The target is small, acid-soluble spore protein I from Bacillales: MNISDLDLRAAIMHNMHGSSKEDVRHTIVDAISSREEKTLPGLGVLFELVWQQANEQEKEKMIEAIYQQVQ
The starting binder, a nanobody, and so the first parent: DVQLQESGGGSVQAGGSLTLSCTASGLNTRGLIMGWYRQAPGKERELIATIANDGSTNYKDSVQGRFIITRDNTGDNTKSTVTLQMNRLKPEDTAVYYCNTWHPVLGRETWGQGTRVTVSS

The predicted pose of the binder on its target:
Amino acid sequence: MNISDLDLRAAIMHNMHGSSKEDVRHTIVDAISSREEKTLPGLGVLFELVWQQANEQEKEKMIEAIYQQVQ
Amino acid sequence: DVQLQESGGGSVQAGGSLTLSCTASGLNTRGLIMGWYRQAPGKERELIATIANDGSTNYKDSVQGRFIITRDNTGDNTKSTVTLQMNRLKPEDTAVYYCNTWHPVLGRETWGQGTRVTVSS
Repeated sequence: MNISDLDLRAAIMHNMHGSSKEDVRHTIVDAISSREEKTLPGLGVLFELVWQQANEQEKEKMIEAIYQQVQ
Repeated sequence: DVQLQESGGGSVQAGGSLTLSCTASGLNTRGLIMGWYRQAPGKERELIATIANDGSTNYKDSVQGRFIITRDNTGDNTKSTVTLQMNRLKPEDTAVYYCNTWHPVLGRETWGQGTRVTVSS
């Protein structure tokens, strides 16, 4: 078993607890600009956090934005 | 990127104690999960203890209750130190112990050079 086999959602929540907005921004920018496949699961967890707190209008905006990019 | 400096280790008699230390230096070290693996001769490397930034820990069953991992994050998010207190050591704890960091969003790992621990019966 490797450390990366741990519960990823829990790992992110415990490790990012109390992070500043600037730390969150830096992490997202680093992940995306790196273009590394290994960042995709972690970015997925961050997206899940946003989705779970979004209202229906916000969810529709996210769906539309993604839809337009994958045409 | 992240640099690791390990210290501690050595030889003790069964029932004794040792302390390992590992300092991670770099950007956003608080964003790292830190811990130890160990590798006994002829065996696969195994994860034995982890600690997250908020102090949450996980232990392999074979060390639970005997090993204690703690974390000290220095103030500017560029240095984090973890300590593994190993108590009631047994001959089967003999291994090379590797400090490890993992950034759960970035998926990046860094490994220490390894620290030998020998427990005599």
No measured affinity supports anything said here about binding; structures and outcomes alike are computed predictions.

Predict the consequence for target engagement of four changes made together, counting residues straight along each chain: tyrosine in place of Arg30, threonine in place of Gly31, histidine in place of Ala52 and tyrosine in place of Leu106. In the parent, Arg30 only grazes the target's Asn15, while the backbone of Gly31 hydrogen-bonds to it. Ala52, in CDR2, rests on the target's His14, and Leu106, in CDR3, lies against Asp30 and Ala31.

Result: Probably much weaker engagement. The model finds no placement it can trust for any of the four new residues, so there are no contacts to read, and the loss can't be assigned to any one change. The parent stays as it is.

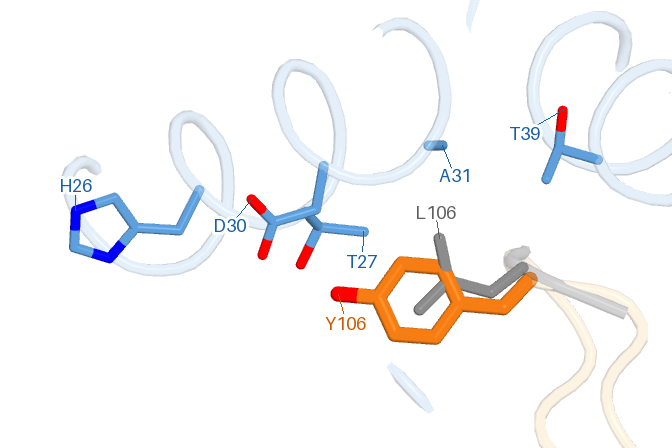
Tyrosine in place of Leu106, with target residues including Asp30 and Ala31; the old side chain is gray, the new one orange and the target's residues blue. Dashes in these pictures mark polar contacts in a single prediction; the discussion ignores those that don't recur across predictions.

May I ask you to tell me whether the variant with asparagine in place of His103 is predicted to bind the target more or less avidly than the parent? His103 sits in CDR3 and has only slight contact with the target's Thr27.

Result: Less avidly, by prediction. Asn103 keeps no steady contact with the target. Asparagine is smaller than histidine and not aromatic, which may cost it that light touch, but so small a contact doesn't really explain the drop. The parent is unchanged.

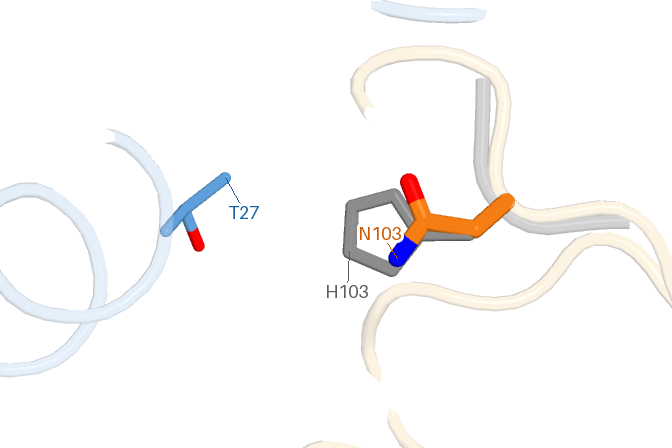
Asparagine in place of His103, with the target's Thr27.

Does glycine in place of Arg108 weaken the interaction between the binder and the target? Arg108, near the end of CDR3, forms salt bridges with two acidic target residues, Asp30 and Glu36.

Result: Yes, the change is predicted to weaken it. Gly108 manages no more than a brush with the target's Lys38, and both salt bridges are gone. The likely reason is simple: glycine has no side chain with which to answer the acids. Arg108 stays in the parent.

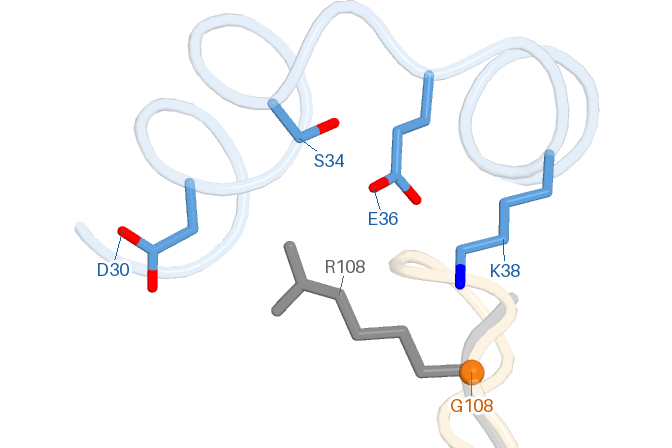
Glycine in place of Arg108, with target residues Asp30, Ser34, Glu36 and Lys38.

Any binding benefit from tyrosine in place of Leu106, this time as the only change? Leu106 lies against the target's Asp30 and Ala31, next to the ground covered by Arg108.

Result: None expected; it looks like a liability. Yet Tyr106 touches more than leucine did, reaching Thr27, Asp30 and Ala31 and hydrogen-bonding to Asp30. Elsewhere, Asn28 and Asn53 gain hydrogen bonds to the target's Thr27 and the backbone of Asn15, but Arg108 loses its salt bridge with Asp30. Perhaps a neutral hydrogen bond is a poor trade for that pairing of opposite charges. The parent keeps Leu106.

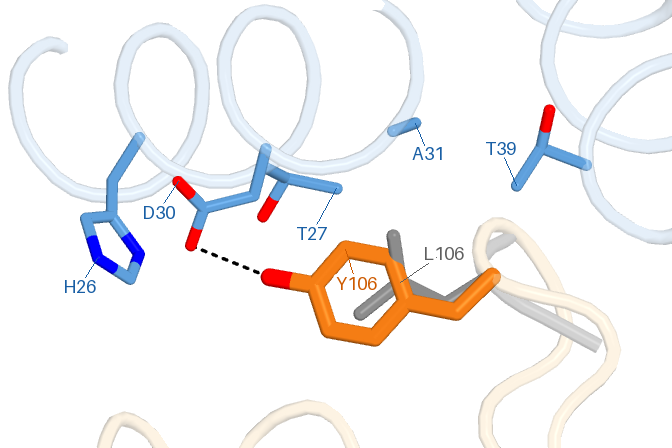
Tyrosine in place of Leu106 as a single change, with target residues including Thr27, Asp30 and Ala31.

Gain, loss or no change from alanine in place of Ser56? Ser56 is in CDR2, where it rests against the target's His14.

Result: No change to speak of, by prediction. Ala56 rests against His14 just as serine did. Serine's hydroxyl makes no hydrogen bond to the target in the parent's model, so losing it probably costs little. The parent carries on with Ser56.

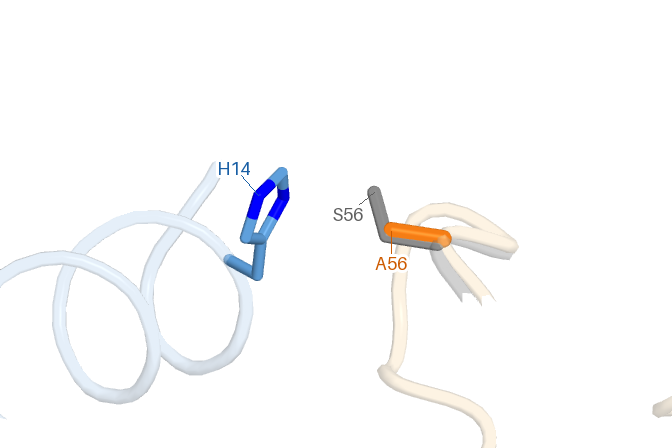
Alanine in place of Ser56, with the target's His14.

What would you expect if methionine in place of Arg30, asparagine in place of Thr50, leucine in place of Asp54 and phenylalanine in place of Leu106 were all applied to the binder, which was then tested against the target? Arg30 only grazes Asn15, and Thr50 lies against Ile3. Asp54 hydrogen-bonds to His14 through both backbone and side chain and also touches His17. Leu106 covers Asp30 and Ala31.

Result: Expect much weaker binding. No trustworthy placement emerges for any of the new residues. One plausible contributor is the swap of a charged, hydrogen-bonding aspartate for greasy leucine beside a histidine, but this step can't separate the four changes. None is carried forward.

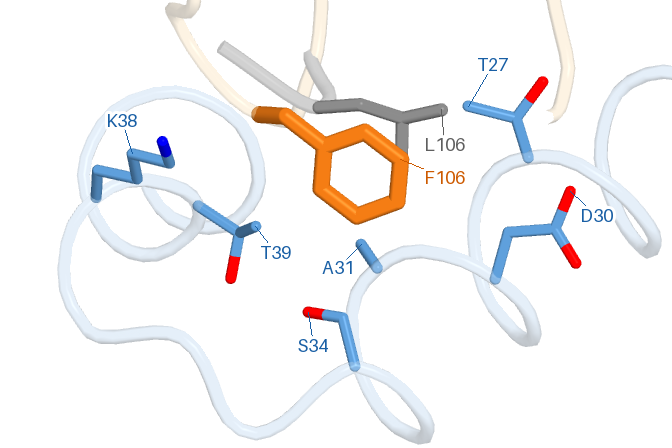
Phenylalanine in place of Leu106, with target residues including Thr27, Asp30, Ala31 and Lys38.

Predict the consequence for target engagement of histidine in place of Arg108. In the parent, Arg108 holds salt bridges with the target's Asp30 and Glu36.

Result: Probably no real change in engagement. His108 hydrogen-bonds to Glu36 and lies against Lys38, though the link to Asp30 is lost. Glycine at this position was predicted to be worse, so a polar side chain that can still engage Glu36 may be enough here. With nothing gained, the parent keeps Arg108.

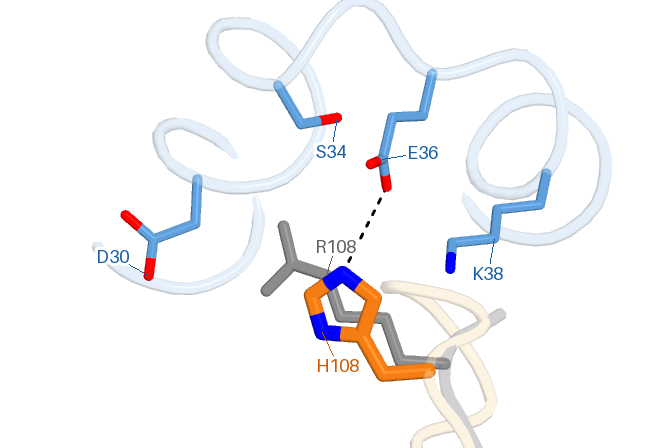
Histidine in place of Arg108, with target residues Asp30, Ser34, Glu36 and Lys38.

May I ask whether the variant with tryptophan in place of Asn53, phenylalanine in place of Asp54, valine in place of Ser56 and serine in place of Asn100 is predicted to bind more or less avidly than the parent? Asn53 lies against the target's Asn15 and hydrogen-bonds to it through its backbone. Asp54 hydrogen-bonds to His14 and touches His17, Ser56 rests on His14, and Asn100 just reaches Ile3.

Result: Far less avidly, by prediction. Again the model offers no dependable placement for the new residues. Three of the changes crowd into one short stretch of CDR2, two of them bringing in large aromatic rings, which may be more than the site near His14 and Asn15 can absorb. The parent is unchanged.

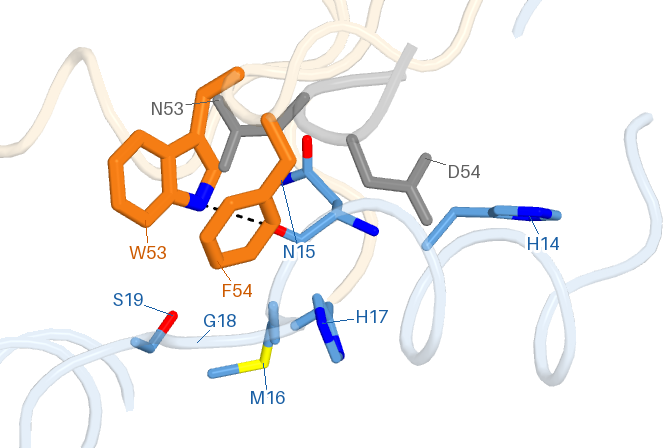
Phenylalanine in place of Asp54 and tryptophan in place of Asn53, with target residues including His14, Asn15 and His17.

Does leucine in place of Trp102 weaken the interaction between the binder and the target? Trp102, in CDR3, lies across the target's Ile3, Ser4, Leu8 and Ala11.

Result: No, the interaction is predicted to be essentially unaffected. The binder settles in a shifted pose, with Leu102 now against the target's Met1. Ile33 moves from Ile3 and Asn15 to Met1 and Leu6, and Asn28 gains a hydrogen bond to the backbone of Asn15. Both side chains are hydrophobic, so either may suit this greasy patch. The parent keeps Trp102.

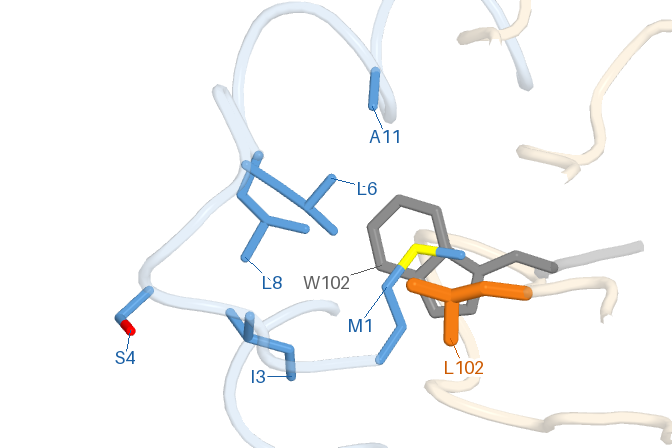
Leucine in place of Trp102, with target residues including Met1, Ile3, Ser4 and Leu8.

Any binding benefit from glycine in place of Asp54? Asp54 is the CDR2 residue that hydrogen-bonds to the target's His14 through backbone and side chain alike, and it also touches His17.

Result: None predicted; the change is a liability. Gly54 holds no steady contact with the target, so even the backbone link to His14 disappears. Aspartate is acidic and polar, a natural partner for histidine, and glycine brings no side chain to replace it. Asp54 stays in the parent.

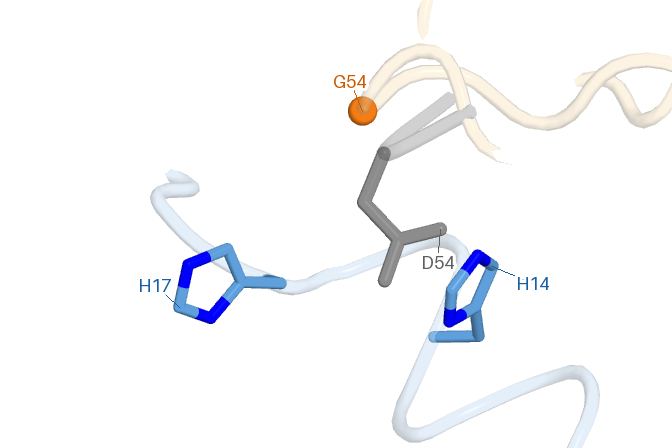
Glycine in place of Asp54, with target residues His14 and His17.

Gain, loss or no change from histidine in place of Ser56? Ser56 rests against the target's His14, and alanine in its place made no predicted difference.

Result: A gain, by prediction. His56 still lies against His14, and Leu47 now touches Asn2 and forms a backbone-to-backbone hydrogen bond with Met1, while Ile33 lets go of Ile3. A likely reason is that histidine sets a larger, aromatic surface against the target's own histidine, which neither serine nor alanine can do. This design becomes the new parent, with His56 carried forward.

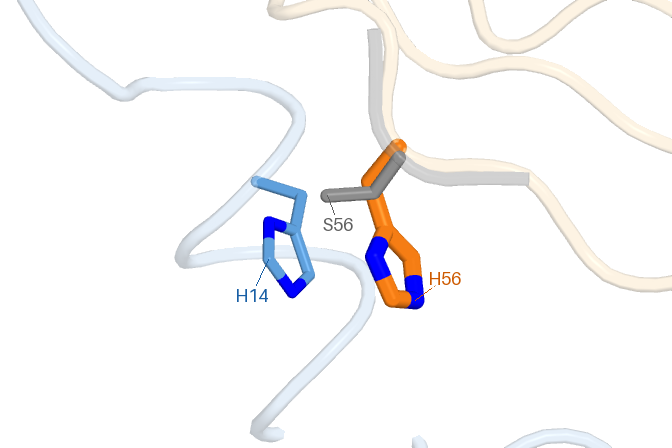
Histidine in place of Ser56, with the target's His14.

What would you expect if valine in place of Pro104 were applied to the binder, which was then tested against the target? Pro104, in CDR3, sits against the target's Ala11, Ile12 and Asn15.

Result: Expect stronger binding. Val104 keeps all three neighbors and adds Met16, perhaps because its branched, hydrophobic side chain suits this surface. Arg30 now hydrogen-bonds to the backbone of His17, and Ile33 touches Ile3 again, although Gly31 and Leu47 lose their backbone hydrogen bonds. Val104 joins His56 in the new parent.

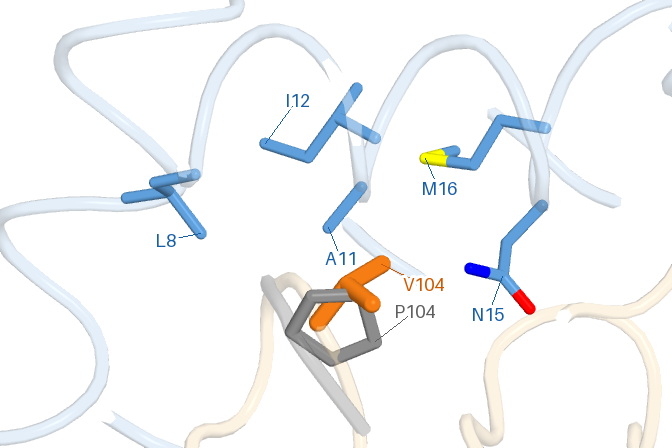
Valine in place of Pro104, with target residues Leu8, Ala11, Ile12, Asn15 and Met16.

Predict the consequence for target engagement of isoleucine in place of Val105. Val105, in CDR3, lies against the target's Ile12, Met16, Thr27, Gly42 and Leu46.

Result: Probably no change in engagement. Ile105 touches the same five residues. The two side chains are both branched and hydrophobic, and the slightly larger one seems to find nothing new to hold. The parent keeps Val105.

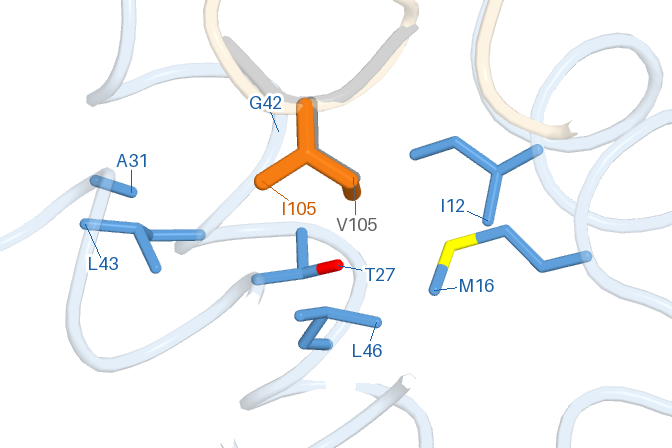
Isoleucine in place of Val105, with target residues including Ile12, Met16, Thr27 and Leu46.

May I ask whether the variant with arginine in place of Gly107 is predicted to bind more or less avidly than the parent? Gly107, in CDR3, has only a light touch on the target's Lys38.

Result: Far less avidly, by prediction, even though Arg107 lies against Lys38 and hydrogen-bonds to it through its backbone. Arg30 loses its contacts with His17 and Ser19, and Trp102 loses Leu8. Two positive charges side by side may be part of the cost, though the contacts don't account for so large a drop. Gly107 stays in the parent.

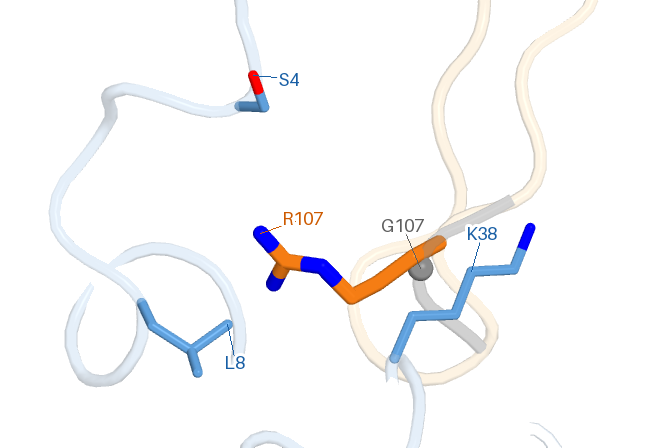
Arginine in place of Gly107, with target residues Ser4, Leu8 and Lys38.

Does valine in place of Leu32 weaken the interaction between the binder and the target? Leu32, in CDR1, has only marginal contact with the target's Asn15.

Result: No, the interaction is predicted to be essentially unaffected. Val32 makes the same marginal contact. One hydrophobic side chain replaces another where little seems to depend on it. Leu32 remains.

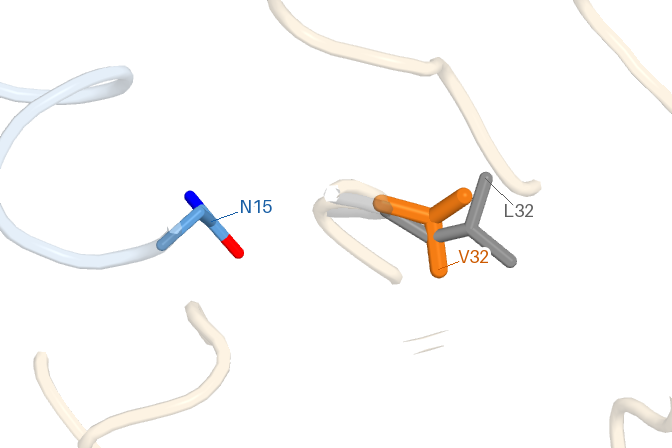
Valine in place of Leu32, with the target's Asn15.

Any binding benefit from four changes together: isoleucine in place of Gly31, leucine in place of Trp102, arginine in place of Gly107 and histidine in place of Arg108? In the parent, Gly31 only skims Asn15, Trp102 covers Ile3, Ser4 and Leu8, Gly107 lightly meets Lys38, and Arg108 has a salt bridge with Glu36.

Result: Yes, a predicted benefit. Ile31 reaches Met16, Leu102 keeps Ile3 and Ser4, and His108 hydrogen-bonds to Glu36. Arg107 lies against Lys38 again but now hydrogen-bonds to the backbone of Ser4, which may help offset the crowding of like charges. The backbones of Arg30 and Leu32 also gain hydrogen bonds to Asn15. No single change can claim the credit. All four pass into the new parent.

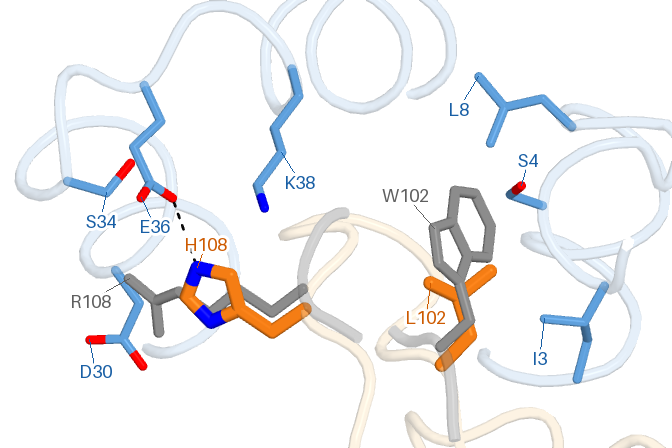
Leucine in place of Trp102 and histidine in place of Arg108, with target residues including Ile3, Ser4, Glu36 and Lys38.

Gain, loss or no change from glycine in place of Ile31, leucine in place of Ile33, threonine in place of His56 and proline in place of Val104? Ile31 lies against Met16, Ile33 against Ile3 and Leu6, His56 against His14, and Val104 against Ala11, Ile12 and Asn15.

Result: A large loss, by prediction. Gly31 only skims Asn15, Leu33 drops Leu6, and Pro104 drops Asn15. Thr56 adds a hydrogen bond to His14, but His108 loses its own to Glu36. Less hydrophobic contact is a plausible cause, shared among the changes in unknown proportion. The parent stands.

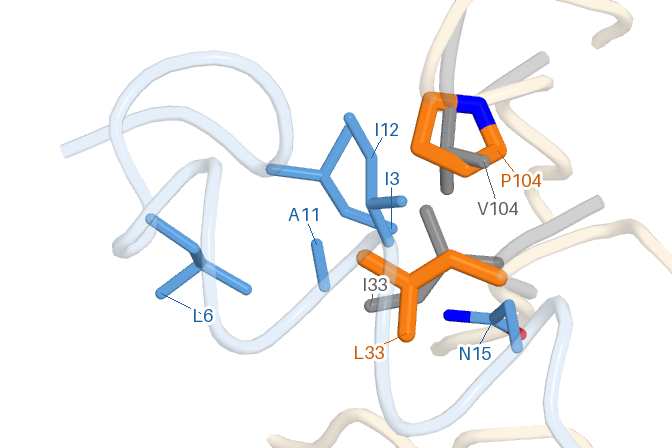
Proline in place of Val104 and leucine in place of Ile33, with target residues Ile3, Leu6, Ala11, Ile12 and Asn15.

Which design ends up best? It is the last parent, predicted to bind far better than the starting design, from which it differs by Ile31, His56, Leu102, Val104, Arg107 and His108: DVQLQESGGGSVQAGGSLTLSCTASGLNTRILIMGWYRQAPGKERELIATIANDGHTNYKDSVQGRFIITRDNTGDNTKSTVTLQMNRLKPEDTAVYYCNTLHVVLRHETWGQGTRVTVSS

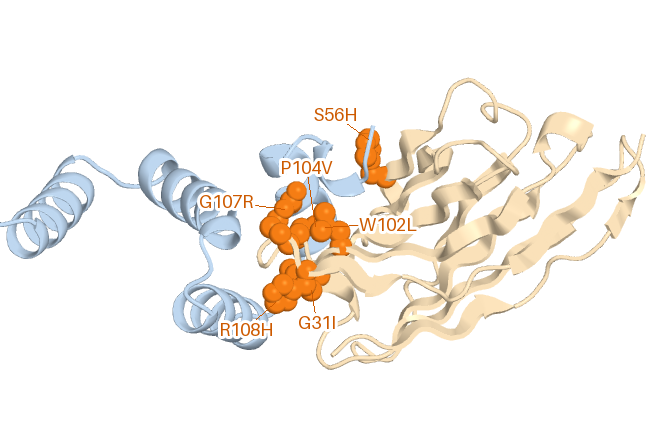
The whole final complex, with the target pale blue, the binder pale orange and the side chains that differ from the start shown as orange spheres.

What, then, does this target want from a binder? Around its His14, the predictions favor Asp54 for its hydrogen bonds and an aromatic histidine at 56; glycine at 54 is predicted to cost binding, and alanine at 56 to do no better than serine. Along the hydrophobic face formed by Ile3, Ala11 and Ile12, they favor greasy side chains: valine at 104 over proline, valine or isoleucine at 105, and tryptophan or leucine at 102. Ile33 belongs to this group too, though its replacement was tried only in company. Near Asp30 and Ala31, leucine at 106 is preferred to tyrosine. Opposite Glu36, the predictions favor a polar partner at 108, arginine or histidine, and not glycine.

Two lessons carry more doubt. Isoleucine at 31 and arginine at 107 appear in the best design, but only as part of a group, and arginine at 107 alone was predicted to be very harmful, so it shouldn't be copied without its companions. His103 is best left alone, although its contacts don't say why. Above all, the predictions advise against disturbing Asp54 and its CDR2 neighbors with several bulky changes at once.